# Shaping a minibinder against a LytTR family regulator

How can a small helical protein grip a surface where hydrophobic side chains lie scattered among amides, charges and exposed backbone? That is the problem posed by this site, mostly loops and strands, on a LytTR family transcriptional regulator from Flavobacteriaceae.

Target sequence, possibly a single domain: MLENLNVNDQNVSKIAFPTMEGFELIHSNLILYCKAESNYCCVKRIDGITKMATKTLKYVEDILPSTFLRIHKSYVINLNFVVRYHKANKEVELTNGEKLPVSFRKEEEFINVILQNH

Starting binder, 64 residues forming three helices: SEREERIVRTLTQLLRQYKEEAERRDPEEVLREMEEAVELIRRGYGLSKEVIRRLMEEALREVQ

The predicted pose of the binder on its target:
């Protein structure tokens, strides 16, 4: 029987990101998106600050709550900060004005998720 | 300014998220987390307490 390791399945939780100095705890509501950078990833916060996590985007994706979605090989975004989807360019716009690419393979899932949640 | 408009958009979505969470979590804990998040935004963008108060008032009107 597989053991359930997730004892806190709430929408808002502190996420422990491994760093060079140990780990950093960040509330999930403070995260706009995570971007792959080589074998590491950058965590973009709502205050404009970027933190470096010393794990792959895949690892980070697996520890983020369900309010986050992988939209591209390089991006996992917080759906709560999506403003609009630009279908012609296949780009999602976030509240900070950034536009991030949605890959061809992820587009159908992304659109379905956005339409179901509003 | 455009920068302030983007900060208000972020604050508005943050307030919506915390308003929903207050329905199922301890409201004192939610309020503390929200205050910490707003202070992070204030410091990250180098805003005075007066400016962040004004932007928060605008975001609260938009949540209504």
């Amino acid at each position: 029987m597989l053991e359930n390791l997730n004892v806190n399945d709430q929408n808002v939780s502190k996420i422990a990101f491994p760093t060079m100095e140990g780990f950093e705890l960040i509330h999930s509501n403070l995260i706009l998106y995570c971007k792959a950078e080589s074998n590491y990833c950058c965590v973009k916060r709502i205050d404009g600050i970027t933190k470096m996590a010393t794990k792959t985007l895949k690892y980070v994706e697996d520890i983020l709550p369900s309010t986050f979605l992988r939209i591209h090989k390089s991006y996992v975004i917080n759906l709560n900060f999506v403003v609009r989807y630009h279908k012609a360019n296949k780009e999602v716009e976030l509240t900070n004005g950034e536009k991030l690419p949605v890959s061809f393979r992820k587009e159908e899932e992304f659109i379905n998720v956005i339409l179901q949640n509003h | 300014s455009e920068r302030e408009e983007r900060i208000v958009r972020t604050l508005t979505q943050l307030l919506r998220q915390y308003k929903e969470e207050a329905e199922r979590r301890d409201p004192e804990e939610v309020l503390r987390e929200m205050e910490e998040a707003v202070e992070l935004i204030r410091r990250g963008y180098g805003l005075s307490k007066e400016v962040i108060r004004r932007l928060m008032e605008e975001a609260l009107r938009e949540v209504q």

All structures and outcomes here are computed predictions, not laboratory measurements. Each variant is made from, and compared with, the best design so far, called the incumbent.

## Leu40 to Tyr

Q: What does replacing Leu40 with Tyr do in binder helix 2?

A: The variant scores level with the incumbent and is not kept. Leucine grazes the target's Leu30, Arg45 and Asp47. Tyrosine rests more fully against the first two, but binder Leu14 loses contact with target Asn29.

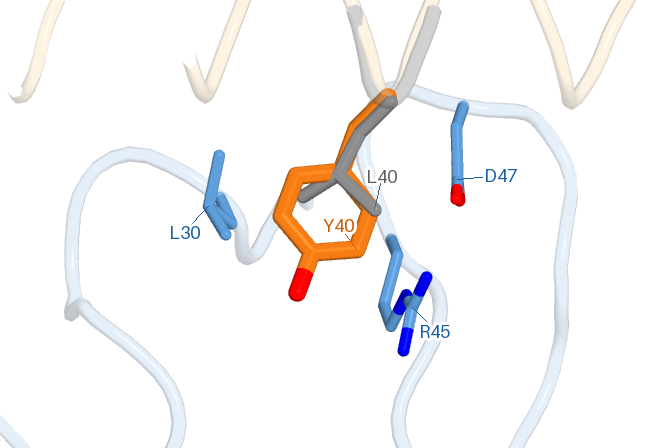
Leu40 to Tyr, with the old side chain gray, the new one orange, and target Leu30, Arg45 and Asp47 blue. Dashes in these pictures mark polar contacts in a single prediction; the text goes by what most predictions agree on, which may be fewer bonds.

## Leu14 to Phe

Q: How does Leu14 to Phe, in binder helix 1, fare?

A: It is predicted to bind more weakly. Leucine lies against target Asn29 and Ile46. The variant cannot be placed reliably, so crowding by the rigid ring is only a possible cause.

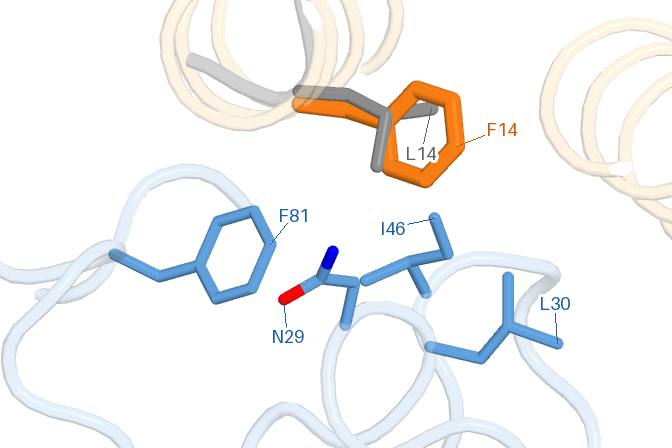
Leu14 to Phe beside target Asn29, Leu30, Ile46 and Phe81.

## Glu33 to Arg

Q: What follows from Glu33 to Arg, a charge reversal in binder helix 2?

A: The predicted effect is strongly negative. Glutamate meets target His27, whereas the variant has no dependable binding arrangement. That histidine may prefer an acidic neighbor to a longer, positive one.

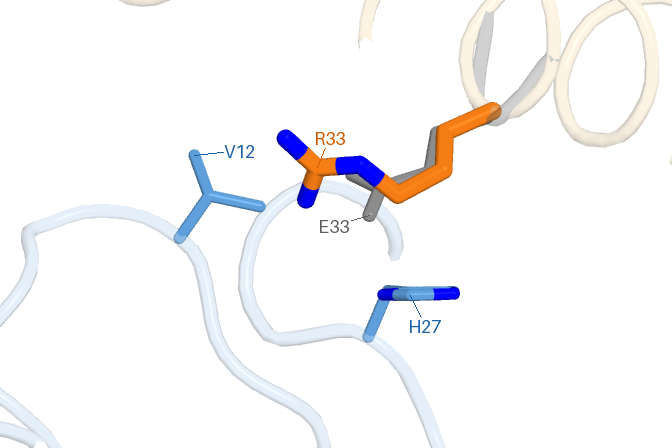
Glu33 to Arg, overlaid on the earlier pose, near target Val12 and His27.

## Tyr18 to Gln, Glu21 to Ser, Gly44 to Arg and Tyr45 to Gln

Q: What if Tyr18 to Gln and Glu21 to Ser in binder helix 1 join Gly44 to Arg and Tyr45 to Gln in helix 2?

A: The variant scores far below the incumbent. Beforehand, Tyr18 touches target Asn29 and Glu21 hydrogen-bonds to it. Tyr45 bonds to the backbone of target Ile46 and leans on target Asp47, which Gly44 skims. The new arrangement is uncertain, and no single substitution can be blamed.

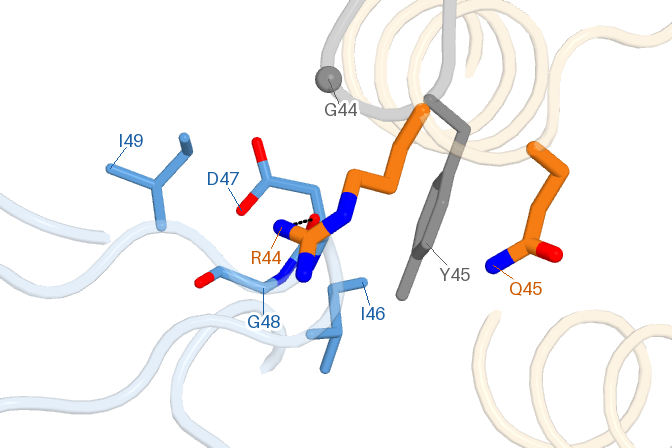
Tyr45 to Gln and Gly44 to Arg near target Ile46, Asp47, Gly48 and Ile49.

## Thr10 to Leu

Q: What does Thr10 to Leu do in binder helix 1?

A: It is predicted to destabilize the complex greatly. Threonine nestles against target Ile46 and Phe81 and hydrogen-bonds to target Thr95. Leucine is bulkier and lacks the hydroxyl, either of which may explain why no reliable pose emerges.

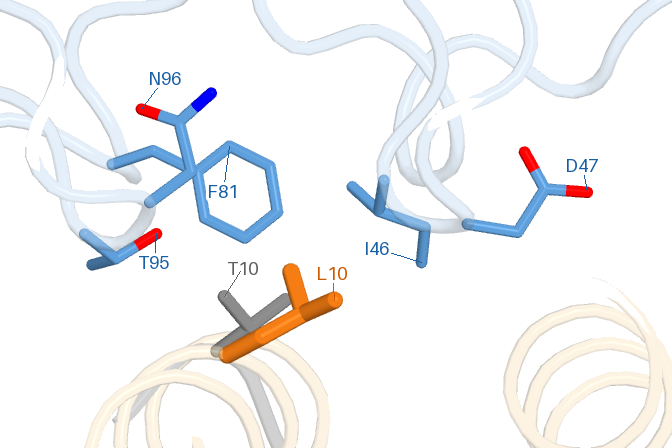
Thr10 to Leu, overlaid on the earlier pose, among target Ile46, Phe81 and Thr95.

## Glu58 to Lys

Q: How does Glu58 to Lys, in binder helix 3, compare?

A: The predicted effect is neutral, and the incumbent stays. Neither side chain holds a lasting contact with the target. Binder Leu40 settles against target Arg45, without evident benefit.

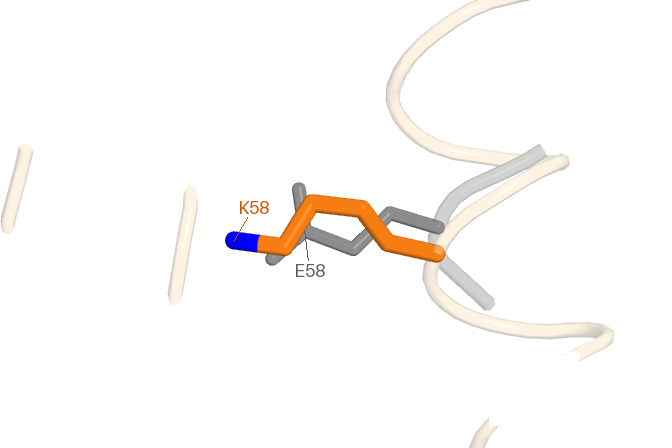
Glu58 to Lys, with no target residue near enough to draw.

## Leu15 to Phe, Arg16 to Leu, Gln17 to Met and Ile41 to Leu

Q: What if Leu15 to Phe, Arg16 to Leu and Gln17 to Met in binder helix 1 join Ile41 to Leu in helix 2?

A: The variant is predicted to bind more tightly, and all four substitutions carry forward. Met17 keeps glutamine's contacts with target Asn29 and Asn80 and adds target Phe81, a natural partner for its flexible, sulfur-containing chain. Binder positions 15 and 16 still lack steady contacts, position 41 stays against target Ile46, and binder Leu40 engages target Arg45. Methionine is a plausible contributor, but this variant does not isolate it.

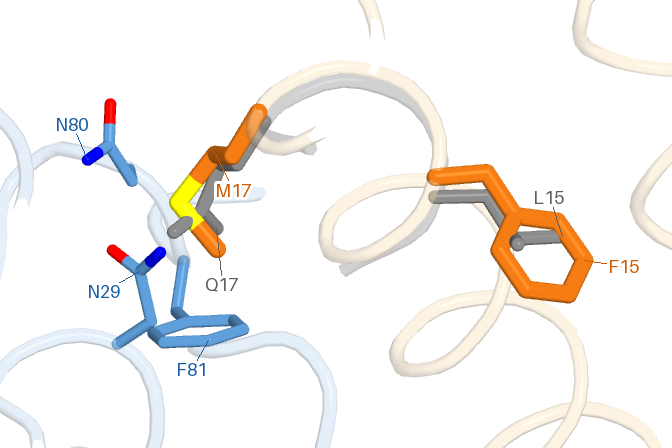
Gln17 to Met and Leu15 to Phe, with target Asn29, Asn80 and Phe81.

## Met17 to Trp

Q: What happens with Met17 to Trp in binder helix 1?

A: Predicted binding is much weaker. Methionine fits against target Asn29, Asn80 and Phe81, while the tryptophan variant finds no trustworthy placement. Its broad ring may be too large or rigid for that space.

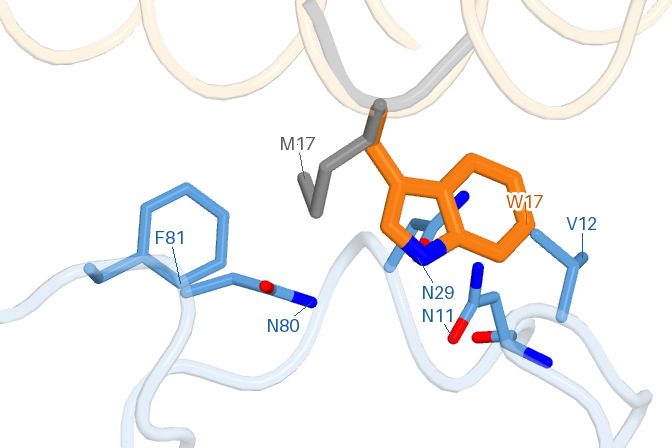
Met17 to Trp, overlaid on the earlier pose, near target Asn29, Asn80 and Phe81.

## Tyr18 to Phe

Q: Tyr18 to Phe removes a hydroxyl from binder helix 1. With what result?

A: The variant scores above the incumbent and replaces it. The ring retains target Asn29 and gains target His27, while binder Glu33 goes from touching that histidine to hydrogen-bonding with it. Losing the hydroxyl may let both side chains sit better around it.

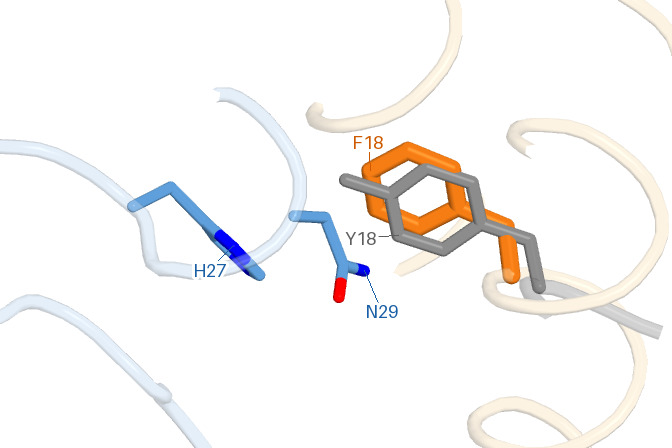
Tyr18 to Phe beside target His27 and Asn29.

## Gln13 to Arg

Q: How does Gln13 to Arg, in binder helix 1, fare?

A: It is predicted to stabilize the complex and is kept. Glutamine simply rests on target Phe81. Arginine lies along the target's Phe81 and Thr95 and hydrogen-bonds to the backbone of its Asn80 and Val82. A long side chain tipped with donors suits exposed carbonyls, apparently outweighing the lost salt bridge between binder Arg9 and target Glu93.

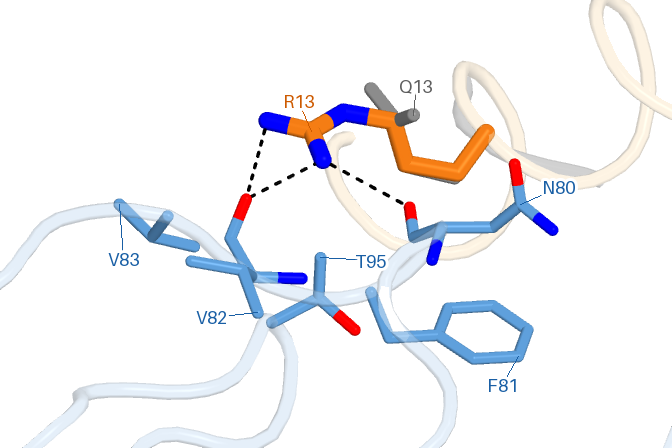
Gln13 to Arg with target Asn80, Phe81, Val82 and Thr95.

## Met17 to Asp

Q: What does Met17 to Asp do in binder helix 1?

A: The predicted effect is large and negative. Aspartate hydrogen-bonds to target Asn29 and touches target Ser13, but gives up target Asn80 and Phe81. The binder shifts, its Arg6 leaving target Asn96 and Gly97 and its Arg9 leaving target Thr95. A short, charged group seems a poor substitute for nonpolar reach.

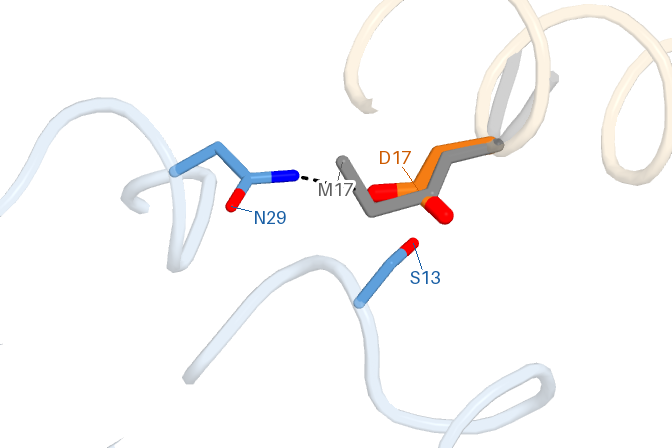
Met17 to Asp near target Ser13 and Asn29, with the old binder overlaid on the new pose.

## Glu21 to Ser

Q: What does Glu21 to Ser, in binder helix 1, do by itself?

A: The variant scores below the incumbent. Serine, presumably too short, loses glutamate's hydrogen bond to target Asn29, and binder Phe18 parts from target His27 and Asn29. Binder Arg9 regains its salt bridge to target Glu93, which does not compensate.

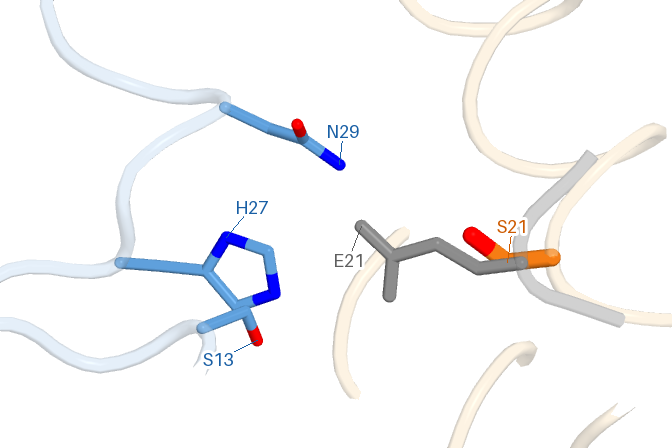
Glu21 to Ser near target Ser13, His27 and Asn29.

## Met17 to Thr

Q: How does Met17 to Thr, in binder helix 1, compare?

A: It is predicted to bind far more weakly. Of methionine's target partners, threonine only brushes Asn29 and Asn80 and misses Phe81, probably for lack of length. Binder Leu14 picks up that phenylalanine, but binder Phe18 loses target His27.

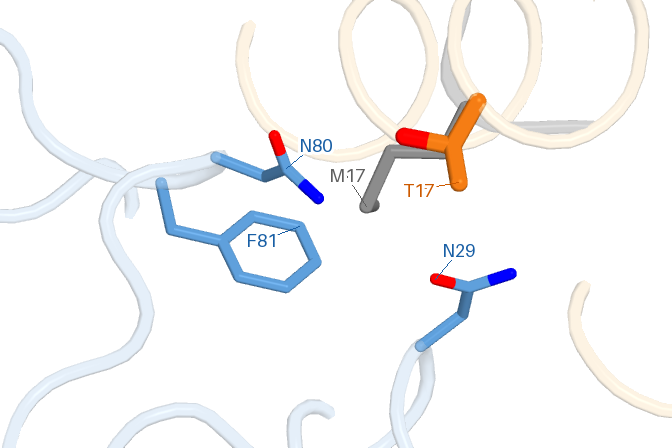
Met17 to Thr with target Asn29, Asn80 and Phe81.

## Tyr45 to Phe

Q: Tyr45 to Phe removes a hydroxyl from binder helix 2. With what result?

A: The substitution is predicted to destabilize the complex. In this incumbent, tyrosine only skims target Ile46 and Asn96. Phenylalanine leans on target Asp47, while binder Leu40 loses target Arg45. The tyrosine's original backbone hydrogen bond is already absent, so the contacts explain this only partly.

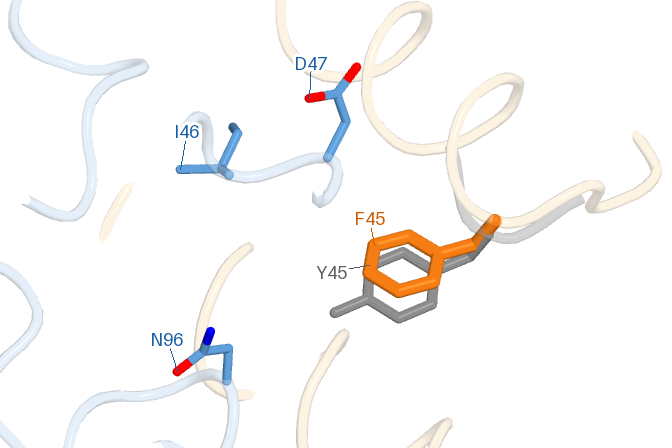
Tyr45 to Phe near target Ile46, Asp47 and Asn96.

## Arg25 to Phe

Q: What follows from Arg25 to Phe, in a binder loop?

A: Predicted binding is essentially unchanged, and arginine stays. It grazes target Ser13 and His27, whereas phenylalanine meets target Asp9. Binder Glu21 gains a hydrogen bond to target Ser13, and binder Glu33 a salt bridge to target Lys14. Added contacts evidently need not improve a design.

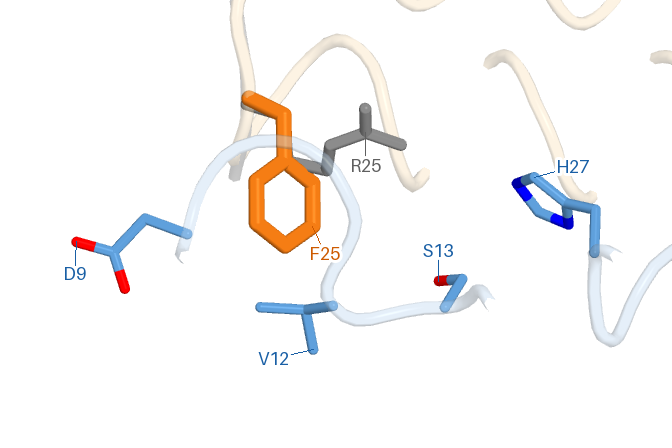
Arg25 to Phe near target Asp9, Val12, Ser13 and His27.

## Met17 to Gln

Q: What happens when Met17 to Gln restores the starting residue in binder helix 1?

A: The variant scores far below the incumbent. Glutamine makes only glancing contact with target Asn29 and Asn80 and loses target Phe81, although binder Arg9 gains a hydrogen bond to the backbone of target Thr95. This reversal isolates methionine's value in the incumbent. Since the two side chains are similar in length, nonpolar character probably matters as well as reach.

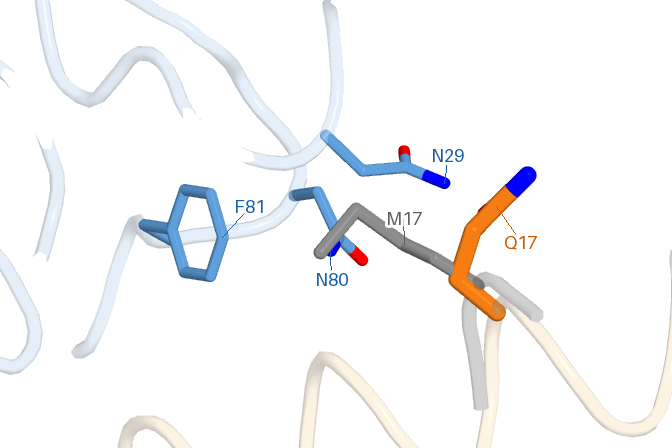
Met17 to Gln with target Asn29, Asn80 and Phe81.

## Leu40 to Gln

Q: How does Leu40 to Gln, in binder helix 2, fare?

A: Its predicted effect is negative. Leucine by now sits against target Leu30, Arg45 and Asp47, which glutamine scarcely reaches. New contacts from binder Ala37 to target Leu30 and binder Arg9 to target Thr95 do not make up the difference. With tyrosine tolerated earlier, this position seems to want nonpolar surface.

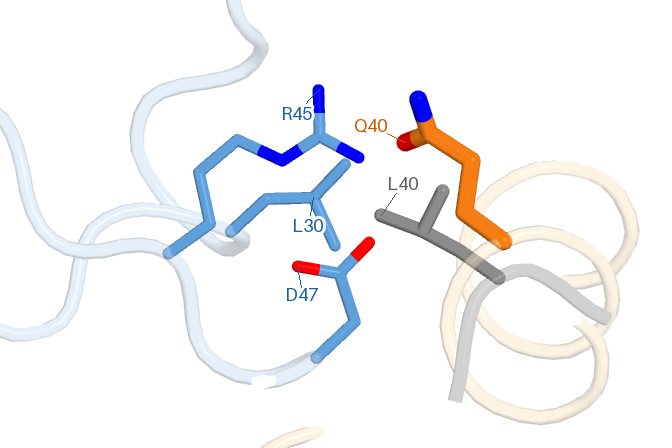
Leu40 to Gln beside target Leu30, Arg45 and Asp47.

## The resulting design

The best design is the Gln13 to Arg variant, which also carries Leu15 to Phe, Arg16 to Leu, Gln17 to Met, Tyr18 to Phe and Ile41 to Leu. It scores far above the start, and its interface is predicted with confidence.

Final sequence: SEREERIVRTLTRLFLMFKEEAERRDPEEVLREMEEAVELLRRGYGLSKEVIRRLMEEALREVQ

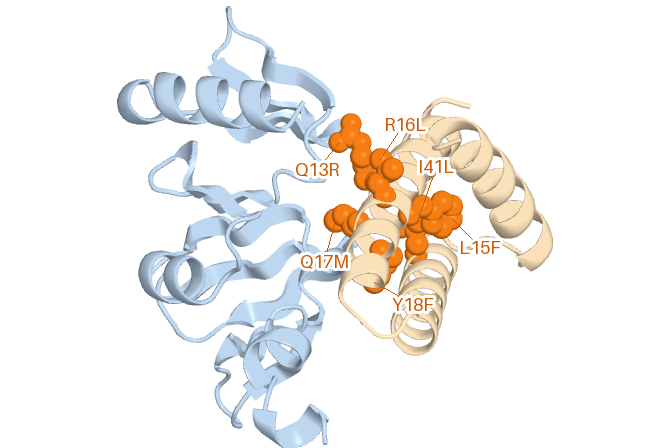
The final complex, with the target pale blue, the binder pale orange and the changed side chains as orange spheres.

## What this target wants from a binder

The predictions favor an interface carried mainly by binder helix 1. Position 17 wants a long, flexible, nonpolar methionine reaching target Phe81, and position 13 an arginine bonding to the backbone of target Asn80 and Val82. Binder Thr10 supplies a compact hydrogen-bonding group for target Thr95, and binder Leu14 an aliphatic partner for target Ile46. Around target His27 and Asn29, the favored binder residues are an aromatic Phe18 and the acidic Glu21 and Glu33. Helix 2 adds nonpolar support, with Leu40 on target Leu30 and Leu41 on target Ile46.

On the binder, the predictions disfavor polar, charged or very bulky residues at 17, leucine at 10, phenylalanine at 14, serine at 21, arginine at 33 and glutamine at 40. They also favor judging each hydroxyl in its own setting: removing it helps at position 18 but costs at position 45.